Mutating a nanobody against a HicB-like antitoxin

The target is a HicB-like antitoxin domain-containing protein from Rhodospirillales.

Target sequence: MHCTYPAVIETDDEGGFSAYFPDLPGCAAAGETVEACYADAGPALALHLRGMIADGEPLPPATTLHAVTPDPDVRVAAVLLVSADVSGKRTRINVTMDSAVLAAIDAVTTNRSAFLADAAMEALKRRSSA

Starting nanobody, numbered sequentially like the target: DVQLVESGGGLVQAGGSLRVSCAASGRTFSIFTMGWFRQAPGKEREFVAAINWHDGTTYYADSVKGRFTISRDSAKNTVYLQMNSLKPEDTAVYYCAAITYYIYKLSDNEDDYNYWGQGTQVTVSS

The predicted pose of the binder on its target:
């Protein structure tokens, strides 16, 4: 599923750039430059939309770019479209795991596939500051 | 880097109120979430409250919900924790923490927070 939403890249006197999505509260990105912030915005959008889908939340309609009205109190560097590819279908895969780890998984769940999918999503949500 | 400095801790009687502050400096554009944690003597550090840096949405631990309010200064560099109806069990060192990378929802897991302040002591006497 291919999704496109407008983003507003803003800056302040302390330097650096951040992006937000008017249609997606909580989805944000950052960077040292406009270009770095934009490069960060795609992955952030994909993660946000996947999280909404996993939670069963409907995806909002995208505001058209020309209809975006940035807060007059912010210093706008750019208003642009950001796209993400968010697959909604599940694909069967085969994996090999340490048998002791698999036994530990079985001790806490009756659905290995759901457990592993949830663990992978948790890992994908995390990012380091380095 | 981001640096966090807490202030406003002190001694207060049960039933009273206190506001602690956290001033952020450095690369503050990179902050996505600010949170408060606390640690009482001999106990594990526990989540108190979090706020989304951009949209101001908030999340609270059940033990403080309705009594504590997290908020952000419109100047964007200071976060507050207003603590009302204080109880002796609220006695702890309160830590400000930040997440400087994207995360889908507000987190109550201390392992997600990659910057921490030094803490401010809050003591509630009975």
């Amino acid at each position: 599923m291919h999704c496109t939403y407008p983003a507003v890249i803003e800056t302040d006197d302390e330097g650096g750039f951040s992006a937000y999505f008017p249609d997606l509260p909580g989805c944000a990105a950052a960077g040292e430059t406009v270009e770095a912030c934009y490069a960060d915005a795609g992955p952030a959008l994909a993660l946000h939309l996947r999280g909404m889908i996993a939670d069963g939340e409907p995806l909002p309609p995208a505001t058209t770019l020309h209809a975006v009205t940035p807060d007059p109190d912010v210093r706008v560097a750019a208003v642009l479209l950001v796209s993400a590819d968010v697959s909604g279908k599940r694909t069967r895969i085969n994996v090999t795991m340490d048998s002791a780890v698999l036994a530990a998984i079985d001790a806490v769940t009756t659905n290995r596939s759901a457990f592993l999918a949830d663990a992978a999503m948790e890992a994908l949500k995390r990012r380091s500051s380095a | 880097d981001v640096q966090l400095v807490e202030s406003g801790g002190g001694l207060v009687q049960a039933g009273g109120s206190l506001r602690v502050s956290c001033a952020a400096s450095g690369r503050t554009f990179s902050i996505f979430t600010m949170g408060w944690f606390r640690q009482a003597p001999g106990k594990e550090r526990e989540f108190v409250a979090a706020i989304n840096w951009h949209d101001g949405t908030t999340y609270y631990a059940d033990s403080v919900k309705g009594r504590f309010t997290i908020s952000r200064d419109s100047a964007k560099n200071t976060v507050y924790l207003q603590m009302n109806s204080l109880k002796p069990e609220d006695t702890a060192v309160y830590y400000c923490a930040a997440i400087t990378y994207y995360i889908y929802k507000l987190s109550d897991n201390e392992d997600d927070y990659n910057y921490w302040g030094q803490g401010t002591q809050v003591t509630v006497s009975s």

All structures and effects on binding described here come from computed models of the complex and their scores, not from measurement.

Problem. How does the variant Ser30Thr/Lys105Gln/Asn109Leu/Asn114Lys compare with its parent, the best binder so far? In CDR1, Ser30 grazes target Ala30. In CDR3, Lys105 forms a salt bridge with target Asp55, while neither asparagine makes steady contact.

Solution. It scores far below the parent, and the model cannot place it reliably. Neutral glutamine cannot form the salt bridge, a plausible cost, though any of the mutations could contribute.

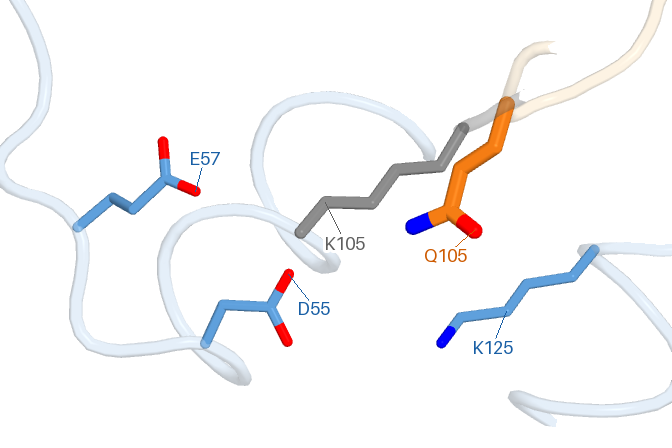
Lys105Gln near target Asp55, Glu57 and Lys125, with the old side chain gray, the new one orange and the target's residues blue. Here and below, any dashes link polar atoms that lie close in one sampled model; the discussion ignores those that don't recur across predictions.

Problem. What follows from Tyr104His/Asp112Glu in CDR3? Tyr104 lies against target His48, Gly51, Met52 and Lys125, hydrogen bonding to target Asp55 and the Gly51 and Met52 backbone. Binder Asp112 pairs with target Arg126.

Solution. The calculation disfavors the variant and leaves its position uncertain. Histidine may be too short to reproduce tyrosine's hydrogen bonds, or the longer glutamate may fit less well.

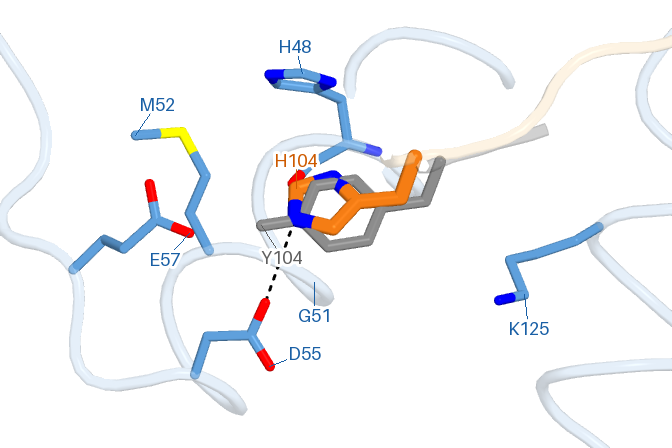
Tyr104His beside target His48, Gly51, Met52, Asp55 and Glu57.

Problem. How does Phe29Tyr/Ile31Thr fare? Both mutations make CDR1 more polar. Phe29 rests on target Gly16 and Gly31, and Ile31 has no lasting contact.

Solution. This variant is inferior by the score. With no dependable model of the complex, contacts cannot explain why.

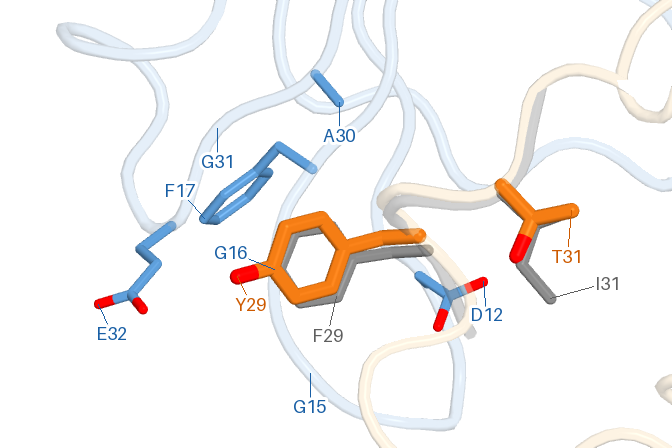
Phe29Tyr/Ile31Thr near target Gly16, Phe17, Ala30 and Gly31.

Problem. What does Thr28Gly/Tyr104Phe do? Thr28 in CDR1 hydrogen bonds to target Glu14, and Tyr104 to target Asp55 and the nearby helix backbone.

Solution. The score falls far below the parent's, and no clear binding arrangement emerges. Both mutations remove a hydroxyl, so lost hydrogen bonds are a reasonable suspect, although glycine may also loosen CDR1.

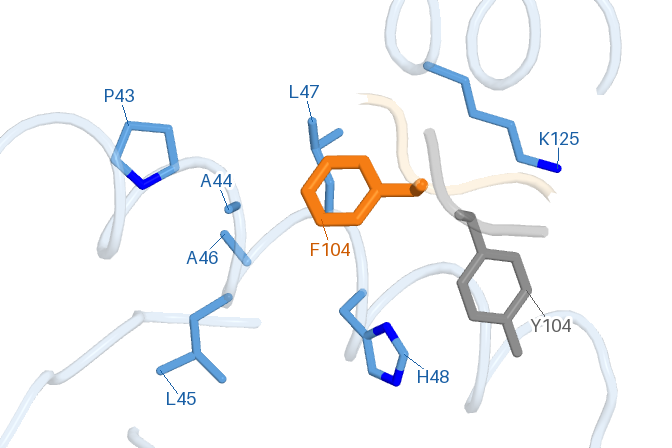
Tyr104Phe, overlaid on the parent's pose, with target Ala44, Leu47, His48 and Lys125.

Problem. Where does Tyr104Gln/Tyr115His rank? Tyr104 contributes both ring packing and hydrogen bonds at the target helix carrying Asp55. Tyr115, also in CDR3, has no steady partner.

Solution. It is strongly disfavored by the calculation and cannot be positioned with confidence. Glutamine is polar but shorter than tyrosine, so polarity without reach may not suffice. An effect of His115 cannot be excluded.

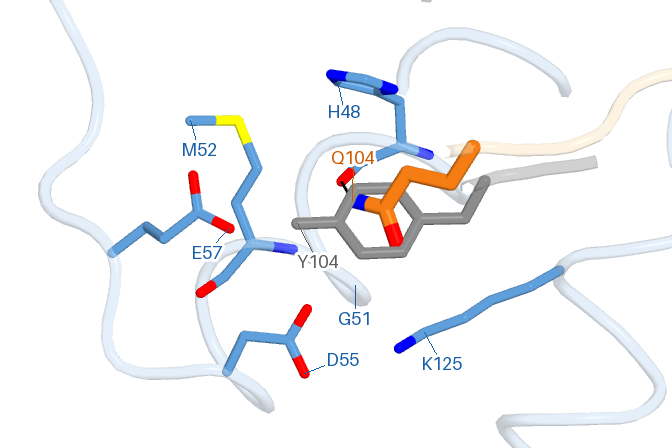
Tyr104Gln with target His48, Gly51, Met52, Asp55 and Glu57.

Problem. What is the effect of Tyr102Phe/Tyr104Phe? Tyr102 in CDR3 nestles among target Cys27, Ala44, Leu47 and His48, hydrogen bonding to the last. Tyr104 bonds to target Asp55 further along the helix.

Solution. By the score it is far inferior, again without a trustworthy pose. Only the hydroxyls are removed, which suggests that at least one of them matters greatly.

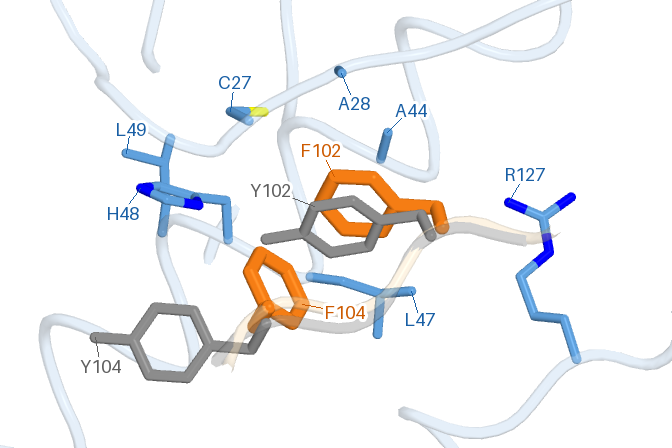
Tyr102Phe/Tyr104Phe, superimposed on the parent's pose, near target Cys27, Ala44, Leu47 and His48.

Problem. How does CDR1 respond to Thr28Tyr/Phe29Ile? Thr28 bonds to target Glu14, and the Phe29 ring covers target Gly16 and Gly31.

Solution. The variant scores below the parent, and its placement is unresolved. Glycines expose flat backbone, which branched isoleucine may cover less well than a ring. Losing threonine's hydrogen bond is another possibility.

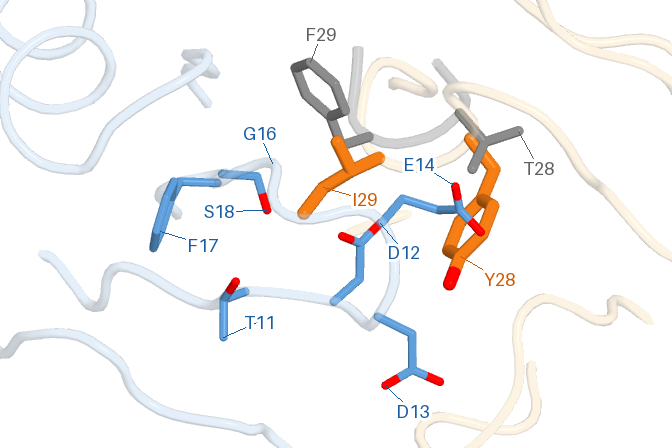
Thr28Tyr/Phe29Ile beside target Asp12, Glu14, Gly16 and Phe17.

Problem. What comes of Ser30Arg/Asn52Phe? Ser30 only brushes target Ala30, and Asn52 in CDR2 only brushes target Gly26.

Solution. The calculation favors this variant, which becomes the parent. Phe52 lies against target Pro25 and Gly26, while Arg30 lightly touches target Ala30 and Ser129. Binder His54 shifts from target Ala28 to Tyr20, and binder Tyr102 from target Cys27 to Lys125. Aromatic rings stack well on proline, making Phe52 the likelier contributor, though it is not tested alone.

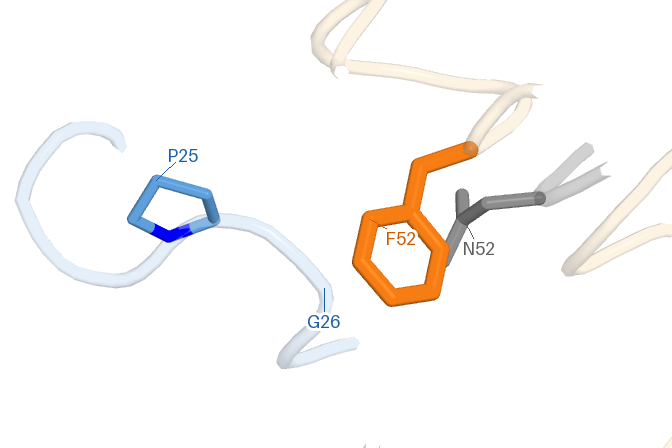
Asn52Phe with target Pro25 and Gly26.

Problem. How does Phe29Tyr/Arg30Phe/Thr57Val/Tyr101Glu compare? Phe29 now covers target Gly16, Phe17, Ala30 and Gly31. Arg30 skims target Ala30 and Ser129, Thr57 in CDR2 skims target Pro25, and Tyr101 in CDR3 leans on target Arg126, Arg127 and Ser128.

Solution. It scores below the parent. Tyr29 hydrogen bonds to target Glu32 but keeps only Gly16 as a packing partner. Phe30 and Val57 settle against target Ala30 and Pro25, respectively. Glu101 pairs with target Arg126, which binder Asp112 releases. That salt bridge is merely exchanged, and the reduced packing at 29 may outweigh the gains.

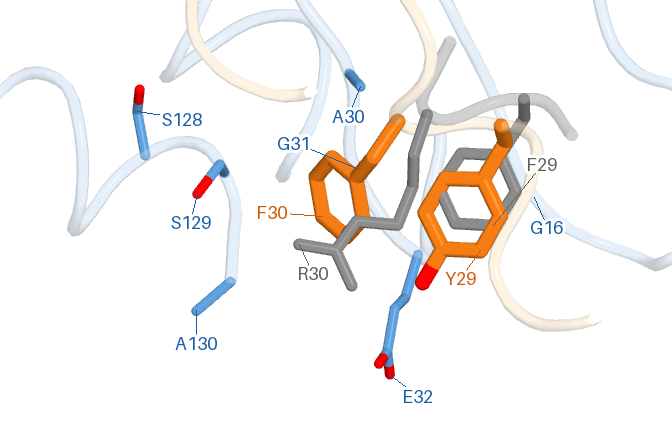
Phe29Tyr/Arg30Phe near target Gly16, Ala30, Gly31, Glu32 and Ser129.

Problem. What happens with Arg27Lys/Phe29Lys/His54Asn/Tyr101Asp? Arg27 in CDR1 pairs with target Glu32, and Phe29 covers the patch around target Gly31. His54 in CDR2 contacts target Ser18 and Tyr20, and Tyr101 meets target Arg126 through Ser128.

Solution. The variant is heavily disfavored, with no reliable complex predicted. Putting charged lysine on the largely nonpolar patch under Phe29 may be costly, but the mutations cannot be separated.

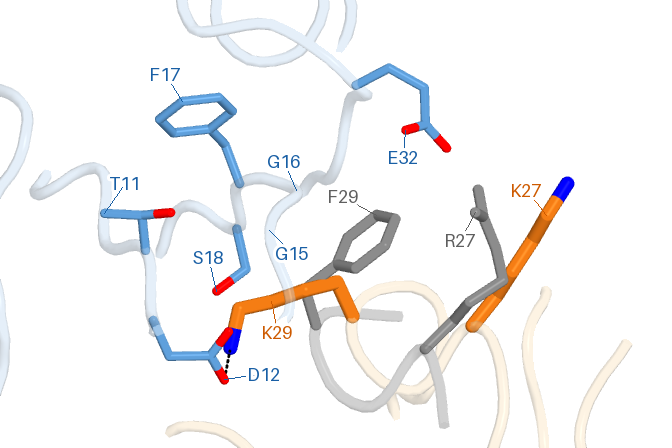
Arg27Lys/Phe29Lys with target Asp12, Gly16, Phe17 and Glu32.

Problem. How does Gly26Asp/Phe29Tyr/Tyr101Phe/Tyr104His score? Gly26 in CDR1 makes no steady contact. Phe29 sits over the patch around target Gly31, Tyr101 against target Arg126 through Ser128, and Tyr104 against the helix bearing target Asp55.

Solution. It comes in below the parent. Asp26 makes a backbone hydrogen bond to target Glu14 but brings like charges together. Tyr29 keeps its patch and adds target Asp12, while Phe101 only grazes target Ser128 and Ser129. His104 bonds to target Asp55 and Glu57 but loses the helix backbone bonds. Those losses and the repulsion are plausible causes.

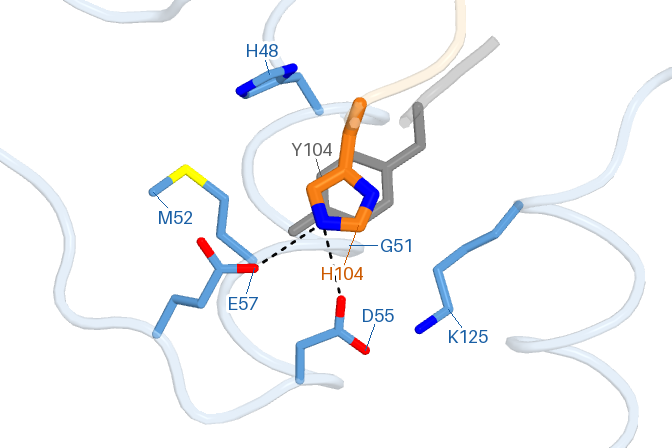
Tyr104His among target His48, Gly51, Met52, Asp55 and Glu57.

Problem. What results from Arg27Ala/Arg30Leu/Asp55Tyr/Ile103Leu? Arg27 pairs with target Glu32, and binder Asp55 in CDR2 touches target Pro25 and bonds to the Gly26 backbone. Arg30 glances off target Ala30 and Ser129, and Ile103 in CDR3 off target Gly26, Lys125 and Arg126.

Solution. It scores about level with the parent, which is retained. Ala27 loses the salt bridge, and Leu30 remains peripheral. Tyr55 spreads from target Tyr20 to Gly26, bonding to the backbone of target Phe21, Leu24 and Cys27, and Leu103 meets target Arg126. Gains and losses may cancel.

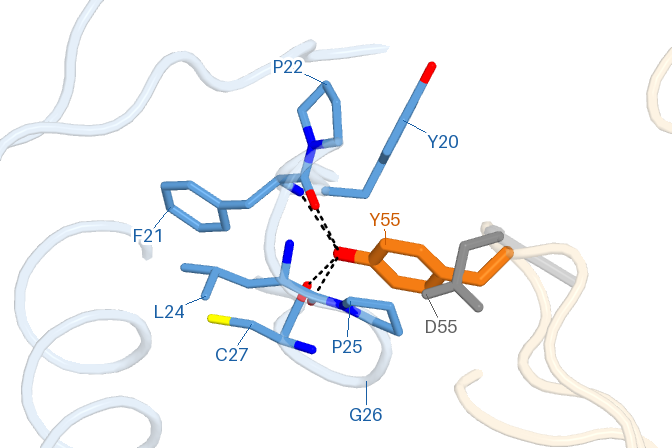
Binder Asp55Tyr with target Tyr20, Phe21, Leu24, Pro25, Gly26 and Cys27.

Problem. What does Asp111Gly/Asp112Arg do to CDR3? Asp111 has no regular partner, and Asp112 forms a salt bridge with target Arg126.

Solution. The variant is inferior by the score. Gly111 makes no steady contact, and Arg112 pairs with target Glu122 instead. Binder Tyr101 loses target Arg126, and binder Tyr104 loses target Lys125, suggesting that CDR3 sits less snugly against this basic stretch.

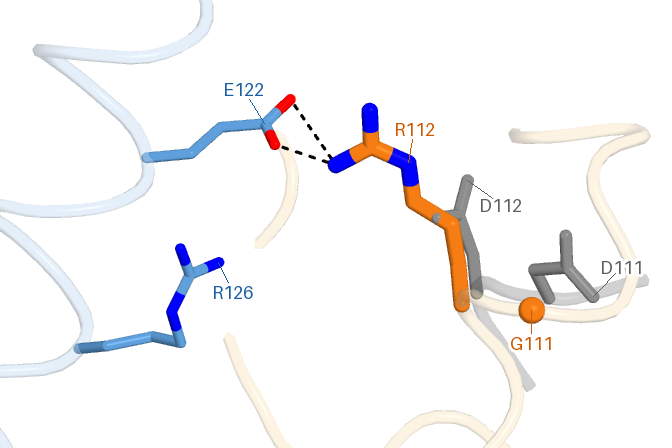
Asp111Gly/Asp112Arg near target Glu122 and Arg126.

Problem. How does Tyr101Gly fare? It removes the side chain that rests on target Arg126, Arg127 and Ser128.

Solution. It scores above the parent and replaces it. Gly101 only skims target Arg127 through Ser129. Binder Phe29 gains contact with target Glu32, while binder Lys105 loses its salt bridge to target Asp55. The gain belongs to this single mutation, but the contacts do not explain it. Glycine may relieve crowding or let CDR3 bend more comfortably.

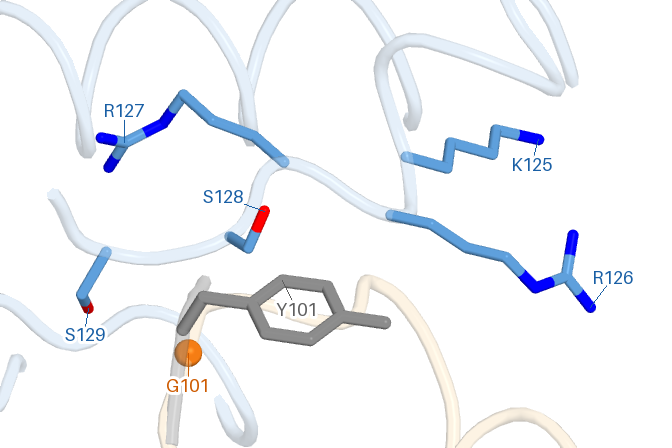
Tyr101Gly beside target Lys125 through Ser129.

Problem. What is the outcome of Phe29Tyr/Tyr104Arg? Phe29 covers target Gly16, Phe17, Ala30, Gly31 and Glu32. Tyr104 contacts target His48, Gly51, Met52, Asp55 and Lys125 through packing and hydrogen bonds.

Solution. The variant is superior by the score and is carried forward. Tyr29 keeps the same neighbors. Arg104 gives up the backbone bonds but still lies along target His48 and Gly51, and forms salt bridges with target Asp55 and Glu57. Its reach and positive charge, which phenylalanine, glutamine and neutral histidine lack, probably suit this acidic site. Tyr29 may nevertheless share the credit.

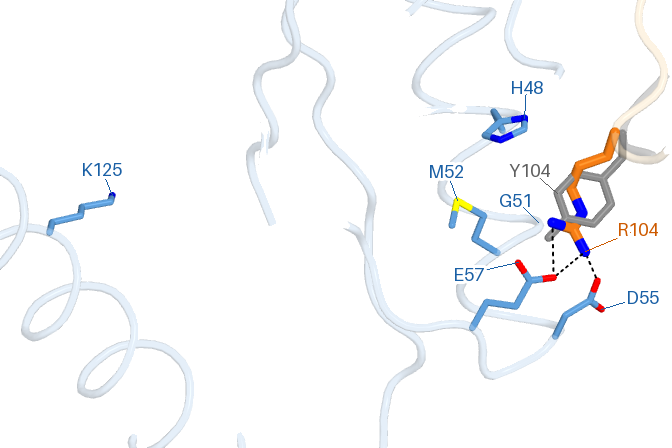
Tyr104Arg with target His48, Gly51, Met52, Asp55 and Glu57.

Problem. Where does Trp53Val/Thr57Val/Thr100Ser/Asn114Asp stand? Thr57 lightly touches target Pro25. Trp53 in CDR2 and Thr100 and Asn114 in CDR3 make no steady contact.

Solution. It is favored by the calculation and becomes the parent. Val57 rests against target Pro25, Ser100 brushes target Ser129, and Val53 and Asp114 lack steady partners. Binder Tyr29 and His54 gain hydrogen bonds to target Glu32 and Glu10, respectively, while His54 loses packing against target Ser18. Nonpolar valine plausibly suits proline, but Thr57Val also appears in an earlier disfavored variant, so its share is uncertain.

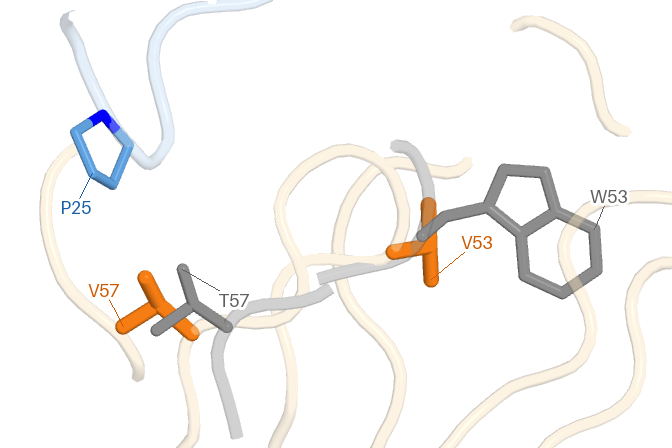
Trp53Val/Thr57Val with target Pro25.

This last variant is the best overall, scoring far above the start with a confidently predicted interface. It carries Phe29Tyr, Ser30Arg, Asn52Phe, Trp53Val, Thr57Val, Thr100Ser, Tyr101Gly, Tyr104Arg and Asn114Asp.

Final sequence: DVQLVESGGGLVQAGGSLRVSCAASGRTYRIFTMGWFRQAPGKEREFVAAIFVHDGVTYYADSVKGRFTISRDSAKNTVYLQMNSLKPEDTAVYYCAAISGYIRKLSDNEDDYDYWGQGTQVTVSS

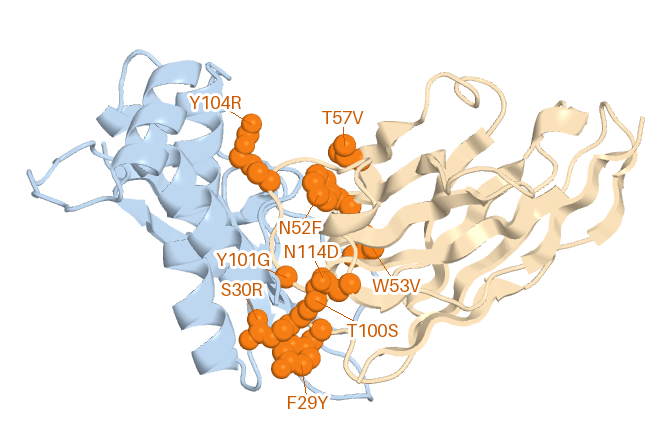
The whole final complex, with the target pale blue, the binder pale orange and side chains that differ from the start as orange spheres.

The predictions favor a CDR3 that matches the target's helix, with tyrosine at 102 against target Leu47 and His48, and long, positive side chains at 104 and 105 facing target Asp55 and Glu57. Glycine is preferred to tyrosine at 101. In CDR1, they favor aromatic rings at 29 and 32 over the target's Ala28 to Gly31 strand, with binder Arg27 reaching target Glu32. In CDR2, they favor nonpolar Phe52 and Val57 around target Pro25, with binder His54 and Asp55 hydrogen bonding to target Glu10 and the Gly26 backbone.

The choices to avoid, judged only from combined mutations, are phenylalanine, glutamine or histidine at binder position 104, a nonaromatic residue at 29, loss of charge at 105, charge reversal at 112, and an acidic side chain beside target Glu14.